# Helix by helix: a minibinder on a DUF2141 domain

The target is a DUF2141 domain-containing protein from Bacteroidota; the sequence here may be one domain of it.

Target sequence: MTSIKTTYNKNSKTLLLSFVILFFSFFSYAQESNTYNVTVTINNVKNSNGVVLLGLHNNTTFMKTKALKNVKSKIEDNKIHITFKDVKPGDYAIMAVHDENENNRMDFDSSGMPKESYGMSNNPMSYGPPQYGDAKFTVTDKDLKLNIRF

The starting design is a 91-residue minibinder.

Starting design: MEELMKELDELLDEFYKLMKEYKESKDPKEKKEIYEEMKKIYKEAKEVMDKINKEAPDDPGIITTMMMHEAVMQTSLSAMKKEEEEEEANQ

Folding the sequences together gives this model.
Amino acid sequence: MTSIKTTYNKNSKTLLLSFVILFFSFFSYAQESNTYNVTVTINNVKNSNGVVLLGLHNNTTFMKTKALKNVKSKIEDNKIHITFKDVKPGDYAIMAVHDENENNRMDFDSSGMPKESYGMSNNPMSYGPPQYGDAKFTVTDKDLKLNIRF
Amino acid sequence: MEELMKELDELLDEFYKLMKEYKESKDPKEKKEIYEEMKKIYKEAKEVMDKINKEAPDDPGIITTMMMHEAVMQTSLSAMKKEEEEEEANQ
């Protein structure tokens, strides 16, 4: 009677501990980094000439030439629809520009105003240097869809 | 390429530093001198951007960043030009 109870209790504790270890291992495995898609639409491109250029940035790359991911998009019906794939959870900003003549430069009118459109995530309405905090968005646990206005 | 991008980053940092000093200054002569220096820096930055475009492959991230800075710098200088012309007209 006592030996059977002791053996049963040992086997039950061993089975329970093994089951808990298997759950923790499975839970830890399920928490490996996931990536998500960030889809960007721009519905108000001035015309369908040239391309739209987009850069995905984080805090350290914002306003630097080396973005994390880049897309060049053709324009169809004055709109673009593109996807940044394989984006890890974190904070980001997107910069976009319409390069109408594909000269890789901003063109200006006689008054010194830009002829090509540009924009950022969150569509901030600030004058002066772009600010990461104004453009910042967060990828957490699902795909995102963003609209940028030119 | 890395050297040109570093040179551009330094010119941009100086431009935006001077833009802050322009906004904070109360001396019209000092503001005029800052504005003239900012015009010089912008010209130099455009020359570096031209060199980057000649050396860089078609890289959307580089191009996007350069075009954004051009837009900001030119728009800021256009606003300052109007301010400097108004100051001269009041003399």

Everything below, poses and outcomes alike, is computed by a model; nothing has been measured in a lab.

## How the starting design sits

Three binder helices meet the target, and the third does most of the touching. From P60 to Q74 it crosses target strands and the loops beside them. P60 rests on N70 and K72, and G61 makes a backbone H-bond to N70. In the middle, M67 reaches V97, D99, N104, R105 and M106, while M68 covers M95 and Y118. E70 forms a salt bridge with R105.

Helix 2 adds D50, in a salt bridge with R105, and N53, whose side chain H-bonds to the backbone of N104. Helix 1 runs along the edge, with M5 near T65, D9 against K64, and Y16 and M19 on P129.

Each trial makes one or two swaps in the best design so far, the baseline.

## The two ends of helix 3

Q: T75 sits late in helix 3 and only grazes the target's P114. True or false: T75V is predicted to make the binder weaker.

A: False; its predicted binding barely shifts, and the baseline stays. V75 now rests properly on P114. The gain in nonpolar contact is probably too small to matter much.

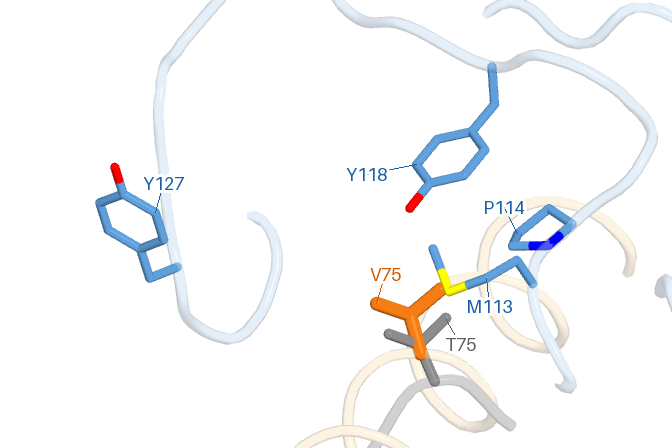
Close-up of T75V near target residues M113, P114, Y118 and Y127, with the old side chain gray, the new one orange and the target blue. The close-ups each come from a single predicted structure, whose polar contacts are dashed; some don't hold up in repeat predictions, and the text doesn't count them.

Q: P60 opens helix 3, against the target's N70 and K72. What's the effect of P60N on predicted binding?

A: Positive. N60 touches L53 and N70. Elsewhere, D9 gains a salt bridge with K64, and D59 and I62 both reach K66, while the binder's T65 loses its contact with the target's T65. A polar amide probably suits the neighboring N70. P60N becomes the new baseline.

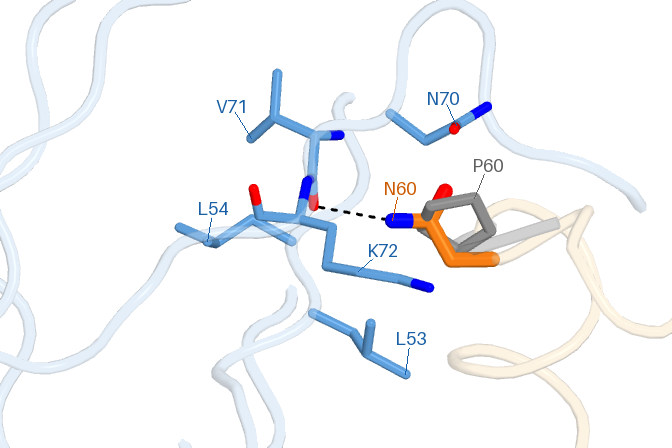
Close-up of P60N, with target residues L53, L54, N70, V71 and K72.

## Helix 1 and the front of helix 3

Q: Two swaps come together here. M5, in helix 1, lies on the target's K66; S78, near the end of helix 3, just brushes S111 and G112. Estimate whether M5A with S78E improves, impairs or maintains predicted binding.

A: Likely impairs. A5 hardly reaches T65, while E78 settles on G112. L8 picks up T65, and D9 trades its salt bridge with K64 for H-bonds to T65. D59 loses both its contact and its salt bridge with K66. Alanine is probably too short to replace methionine's contact, but the pair can't be untangled. The baseline stays.

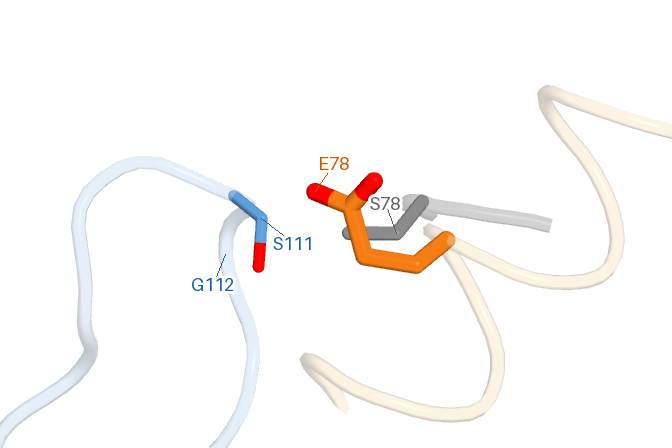
Close-up of S78E, with target residues S111 and G112.

Q: N60 touches the target's L53 and N70, and its neighbor G61 pairs backbone to backbone with A67. True or false: N60M with G61E is predicted to make a weaker binder.

A: True, and by a wide margin. M60 covers L53 and K72 and makes a backbone H-bond to N70. E61 keeps the A67 pairing and adds a salt bridge with K66. In exchange, D9 loses K64, Y16 loses P129 and D59 loses K66. Perhaps E61 competes with D59 for the same lysine. Neither swap can be blamed alone, and the baseline stays.

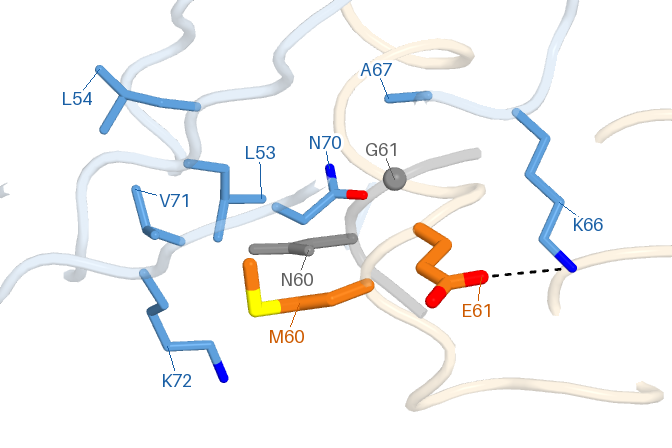
Close-up of N60M and G61E, with target residues L53, L54, K66, A67, N70, V71 and K72.

Q: The binder's T65 touches the target's M63, and its side chain H-bonds to the backbone of the target's T65. What's the effect of T65M on predicted binding?

A: Negative. M65 touches M63 and the target's T65, but the H-bond is gone. I63 gains L53, while I62 loses the target's T65 and D59 loses its contact and salt bridge with K66. The likely reason is that methionine has no hydroxyl to make that H-bond. The baseline stays.

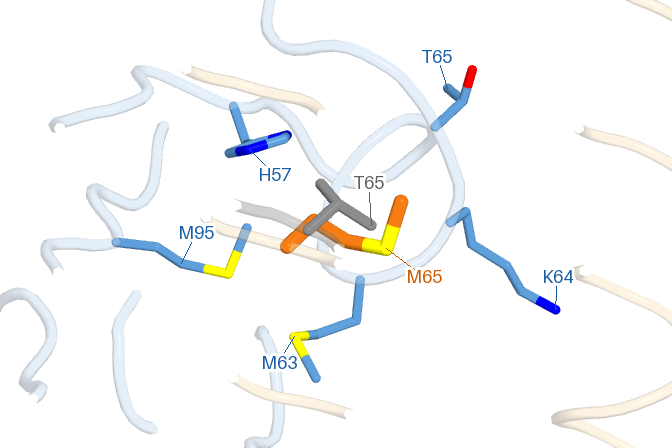
Close-up of T65M, with target residues H57, M63, K64, T65 and M95.

Q: G61 has no side chain, and its backbone pairs with that of the target's A67. Estimate whether G61K improves, impairs or maintains predicted binding.

A: Likely impairs. The backbone pairing survives, and K61 lies against K66, A67 and N70. However, D9 loses its salt bridge with K64, N60 loses N70, and Q74 loses G112. Placing one lysine against another probably costs something, since like charges repel. The baseline stays.

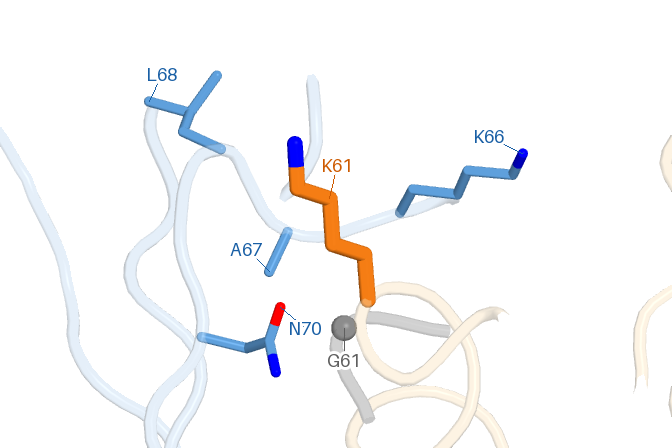
Close-up of G61K, with target residues K66, A67, L68 and N70.

## The front and center of helix 3

Q: N60 still touches L53 and N70, and M67 still fills the space among V97, D99, N104, R105 and M106. True or false: swapping in N60T and M67R together is predicted to weaken the binder.

A: True, and the predicted drop is large. T60 holds no steady contact. R67 forms a salt bridge with D99 and touches L53, N104 and M106, but the whole pose shifts. M5, Y16 and M19 find new neighbors in T65, M63 and G128, while D9, D50 and D59 lose K64, R105 and K66. A charged side chain may fit poorly where an uncharged one sat, though the swaps aren't separated. The baseline stays.

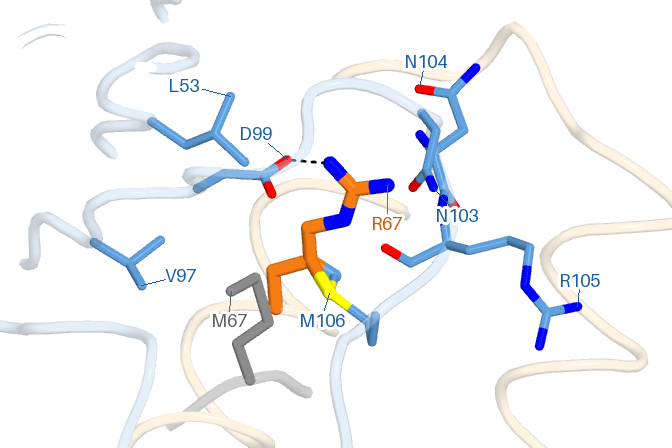
Close-up of M67R, with target residues L53, V97, D99, N103, N104, R105 and M106.

Q: Now N60, on L53 and N70, changes alone. What's the effect of N60V on predicted binding?

A: Negative. V60 touches L53, N70 and K72. M5 gains T65, G61 gains a backbone H-bond to N70, and I63 gains L53. Against that, D59 loses its contact and salt bridge with K66, and V72 loses P129. Valine also lacks the polar amide that probably suits N70. The baseline stays.

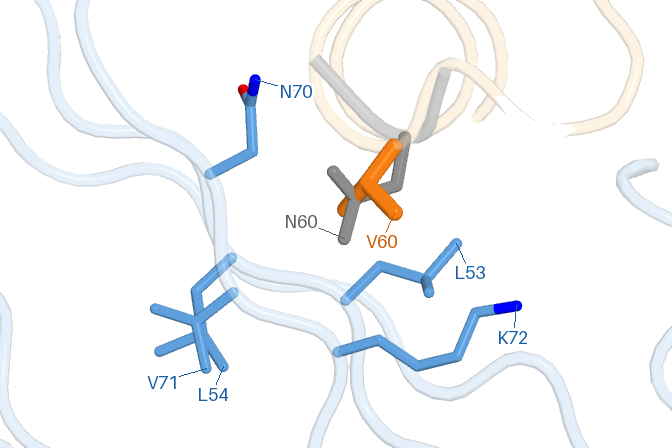
Close-up of N60V, with target residues L53, L54, N70, V71 and K72.

Q: The same N60, with the same two neighbors, can also become a large aromatic. Estimate whether N60Y improves, impairs or maintains predicted binding.

A: Likely impairs. Y60 touches L53, N70 and K72 and adds an H-bond to K72, so the local contacts don't explain the result. D9 loses its salt bridge with K64, V72 loses P129, and Q74 loses G112. Tyrosine's bulk may be what disturbs them. The baseline stays.

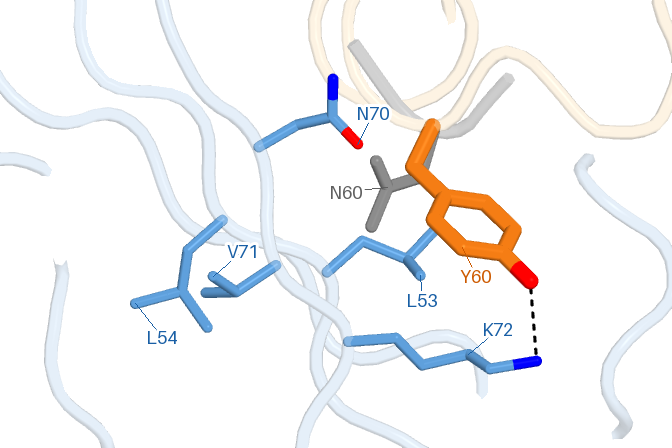
Close-up of N60Y, with target residues L53, L54, N70, V71 and K72.

Q: T64 touches the target's L53 and V97. True or false: T64I is predicted to make a weaker binder.

A: True, it becomes weaker. I64 touches L53, L54 and M95, which looks no poorer than before. The losses are D59 on K66 and Q74 on G112. These contacts give no clear reason for the drop. The baseline stays.

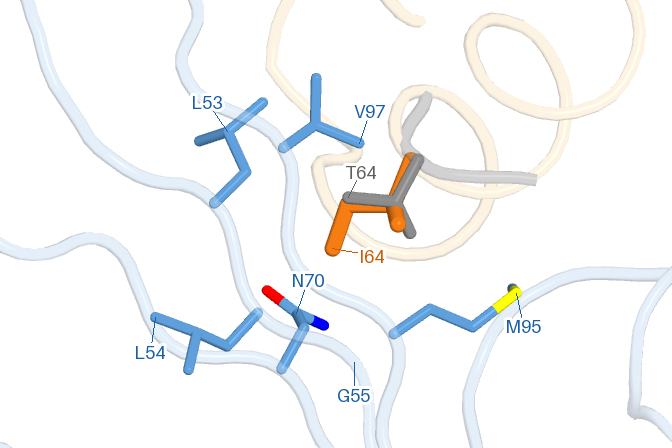
Close-up of T64I, with target residues L53, L54, G55, N70, M95 and V97.

## Helix 2 and the far stretch of helix 3

Q: In helix 2, the side chain of N53 H-bonds to the backbone of the target's N104. In helix 3, T75 grazes G112 and P114. What's the effect of N53Y with T75N on predicted binding?

A: Negative. Y53 lies on R105 and no longer H-bonds to N104, while N75 touches Y118 and H-bonds to it. M5 gains T65, M19 gains G128, and the two T65s touch. D59, N60 and I62 lose K66, N70 and T65. Losing the N104 H-bond may matter most, but the swaps came as a pair. The baseline stays.

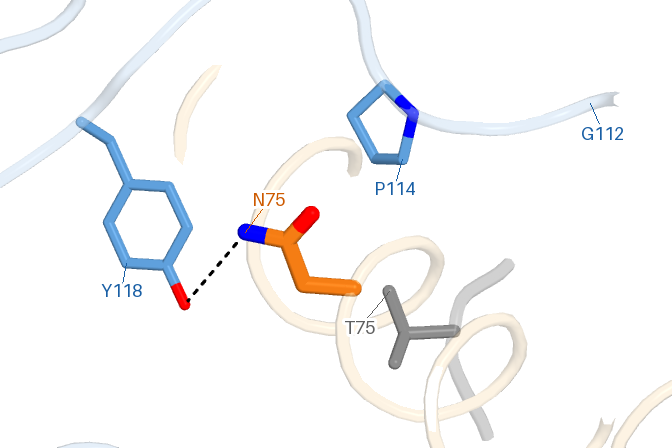
Close-up of T75N, with target residues G112, P114 and Y118.

Q: A71 is a small side chain against the target's M106 and Y118. Estimate whether A71V improves, impairs or maintains predicted binding.

A: Likely improves. V71 keeps both contacts and adds P114, although D9 loses its salt bridge with K64. A larger nonpolar side chain probably covers more of this greasy patch. The baseline now carries P60N and A71V.

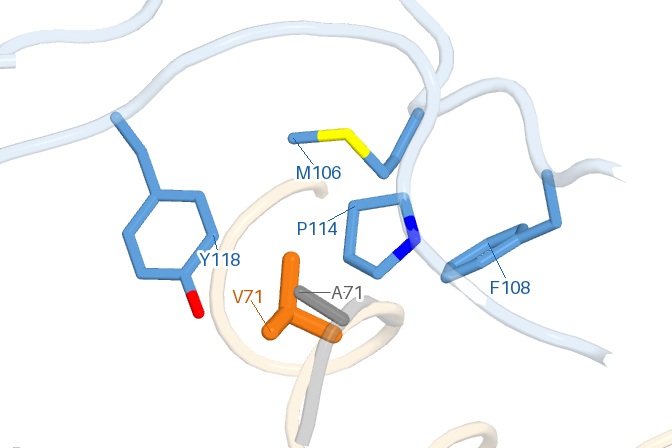
Close-up of A71V, with target residues M106, F108, P114 and Y118.

## The middle of helix 3

Q: T65M returns, this time on the new baseline. The old T65 again touches M63 and H-bonds through its side chain to the backbone of the target's T65. True or false: the swap is predicted to weaken the binder.

A: True, it becomes weaker. M65 touches M63 and the target's T65 without the H-bond. N60 gains K72, and T64 exchanges L53 for M95 and V97. G61 loses its backbone pairing with A67, and I62 loses T65. The missing hydroxyl is again the likeliest reason. The baseline stays.

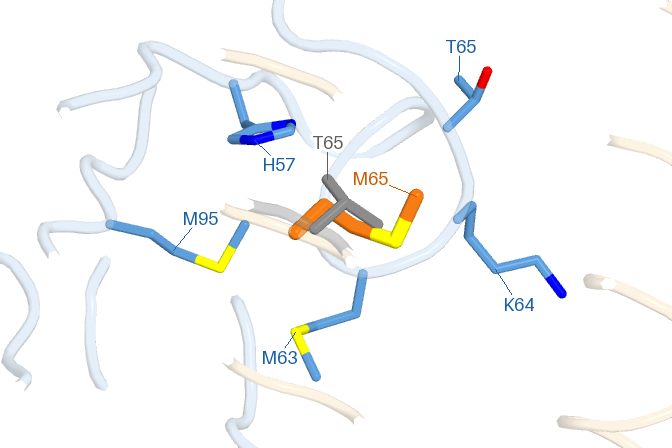
Close-up of T65M in the later baseline, with target residues H57, M63, K64, T65 and M95.

Q: T64 touches L53. H69 rests on the target's M63, and its side chain H-bonds to the backbone there. What's the effect of T64E with H69N on predicted binding?

A: Positive. E64 H-bonds to H57 and touches M95, while N69 keeps the H-bond to M63's backbone. D9 and D13 both form salt bridges with K64, and N60 reaches K72, though G61 loses its pairing with A67. The new polar partnership with H57 may help, but the credit can't be divided. Both swaps join P60N and A71V in the baseline.

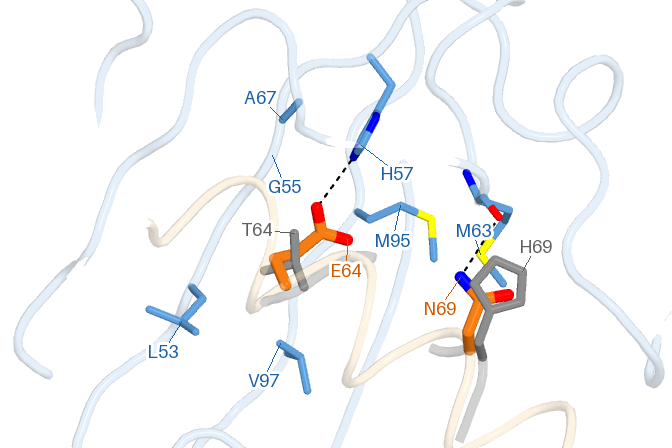
Close-up of T64E and H69N, with target residues L53, G55, H57, M63, A67, M95 and V97.

Q: M67 still sits among V97, D99, N104, R105 and M106. Estimate whether M67E improves, impairs or maintains predicted binding.

A: Likely impairs, and severely. E67 touches V97, N104 and R105, but sits near the like charges of D99 and E116. N53 now bonds to N104's side chain instead of its backbone. I62 loses the target's T65, and the binder's T65 loses K64. Repulsion between the acidic groups is the probable cause. The baseline stays.

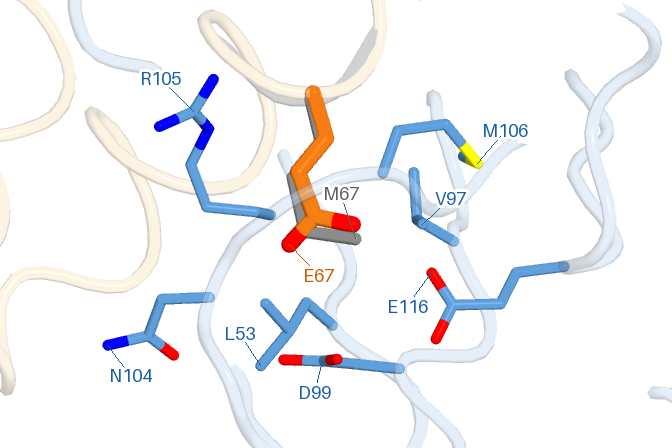
Close-up of M67E, with target residues L53, V97, D99, N104, R105, M106 and E116.

## The lysine beside helix 1

Q: D9 forms a salt bridge with the target's K64. True or false: D9E is predicted to make a weaker binder.

A: False; its predicted binding barely shifts. E9 only skims K64 and T65. D13 also bridges K64, which may cushion the loss. The baseline stays.

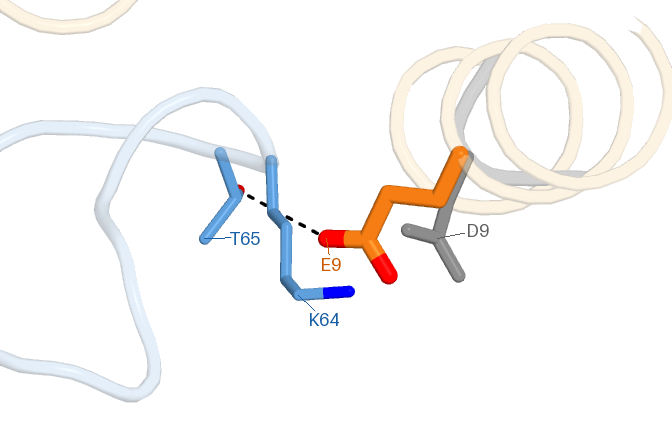
Close-up of D9E, with target residues K64 and T65.

The best design overall is therefore the start plus P60N, T64E, H69N and A71V. It is predicted to bind far better than the start, and the model is confident of its interface.

Final design: MEELMKELDELLDEFYKLMKEYKESKDPKEKKEIYEEMKKIYKEAKEVMDKINKEAPDDNGIIETMMMNEVVMQTSLSAMKKEEEEEEANQ

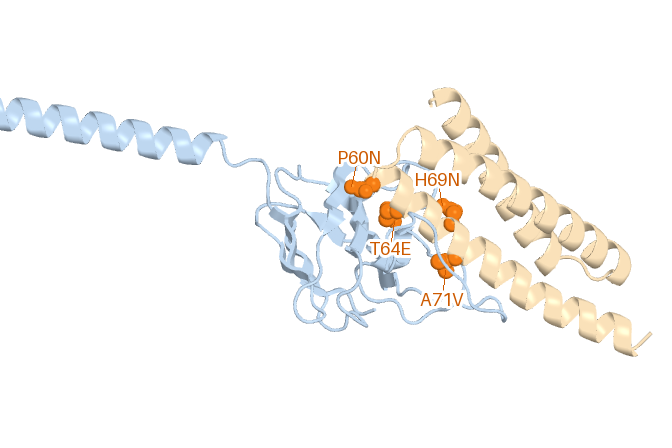
The whole final complex, with the target in pale blue, the binder in pale orange and the side chains that differ from the start as orange spheres.

## What this target wants from a binder

The predictions favor a third helix that changes character along its length. At its start, position 60 favors asparagine: valine and tyrosine each do worse alone, and methionine and threonine do worse in pairs. Position 61 favors glycine, with lysine worse alone and glutamate worse in a pair.

Position 64 seems to welcome glutamate near H57, though that swap was tested only alongside H69N; isoleucine does worse. Position 65 favors threonine, whose side chain H-bonds to the target's backbone, and methionine falls short in both baselines.

At the center, position 67 favors methionine. Glutamate is far worse there, and arginine is too, in a pair. Position 71 favors valine over alanine, against M106, P114 and Y118. Position 75 looks tolerant of valine.

Around that helix, acids suit the basic residues: D9 and D13 face K64, D59 faces K66, and D50 and E70 face R105. Of these only D9 was swapped, and glutamate does about as well there. D59 loses K66 in many of the weaker variants, so that contact is worth watching. N53 is probably worth keeping for its H-bond to N104, though it was tested only in a pair.

What to avoid, on these predictions, is charge at position 67, bulk at position 60, and judging a swap only by the contacts it adds.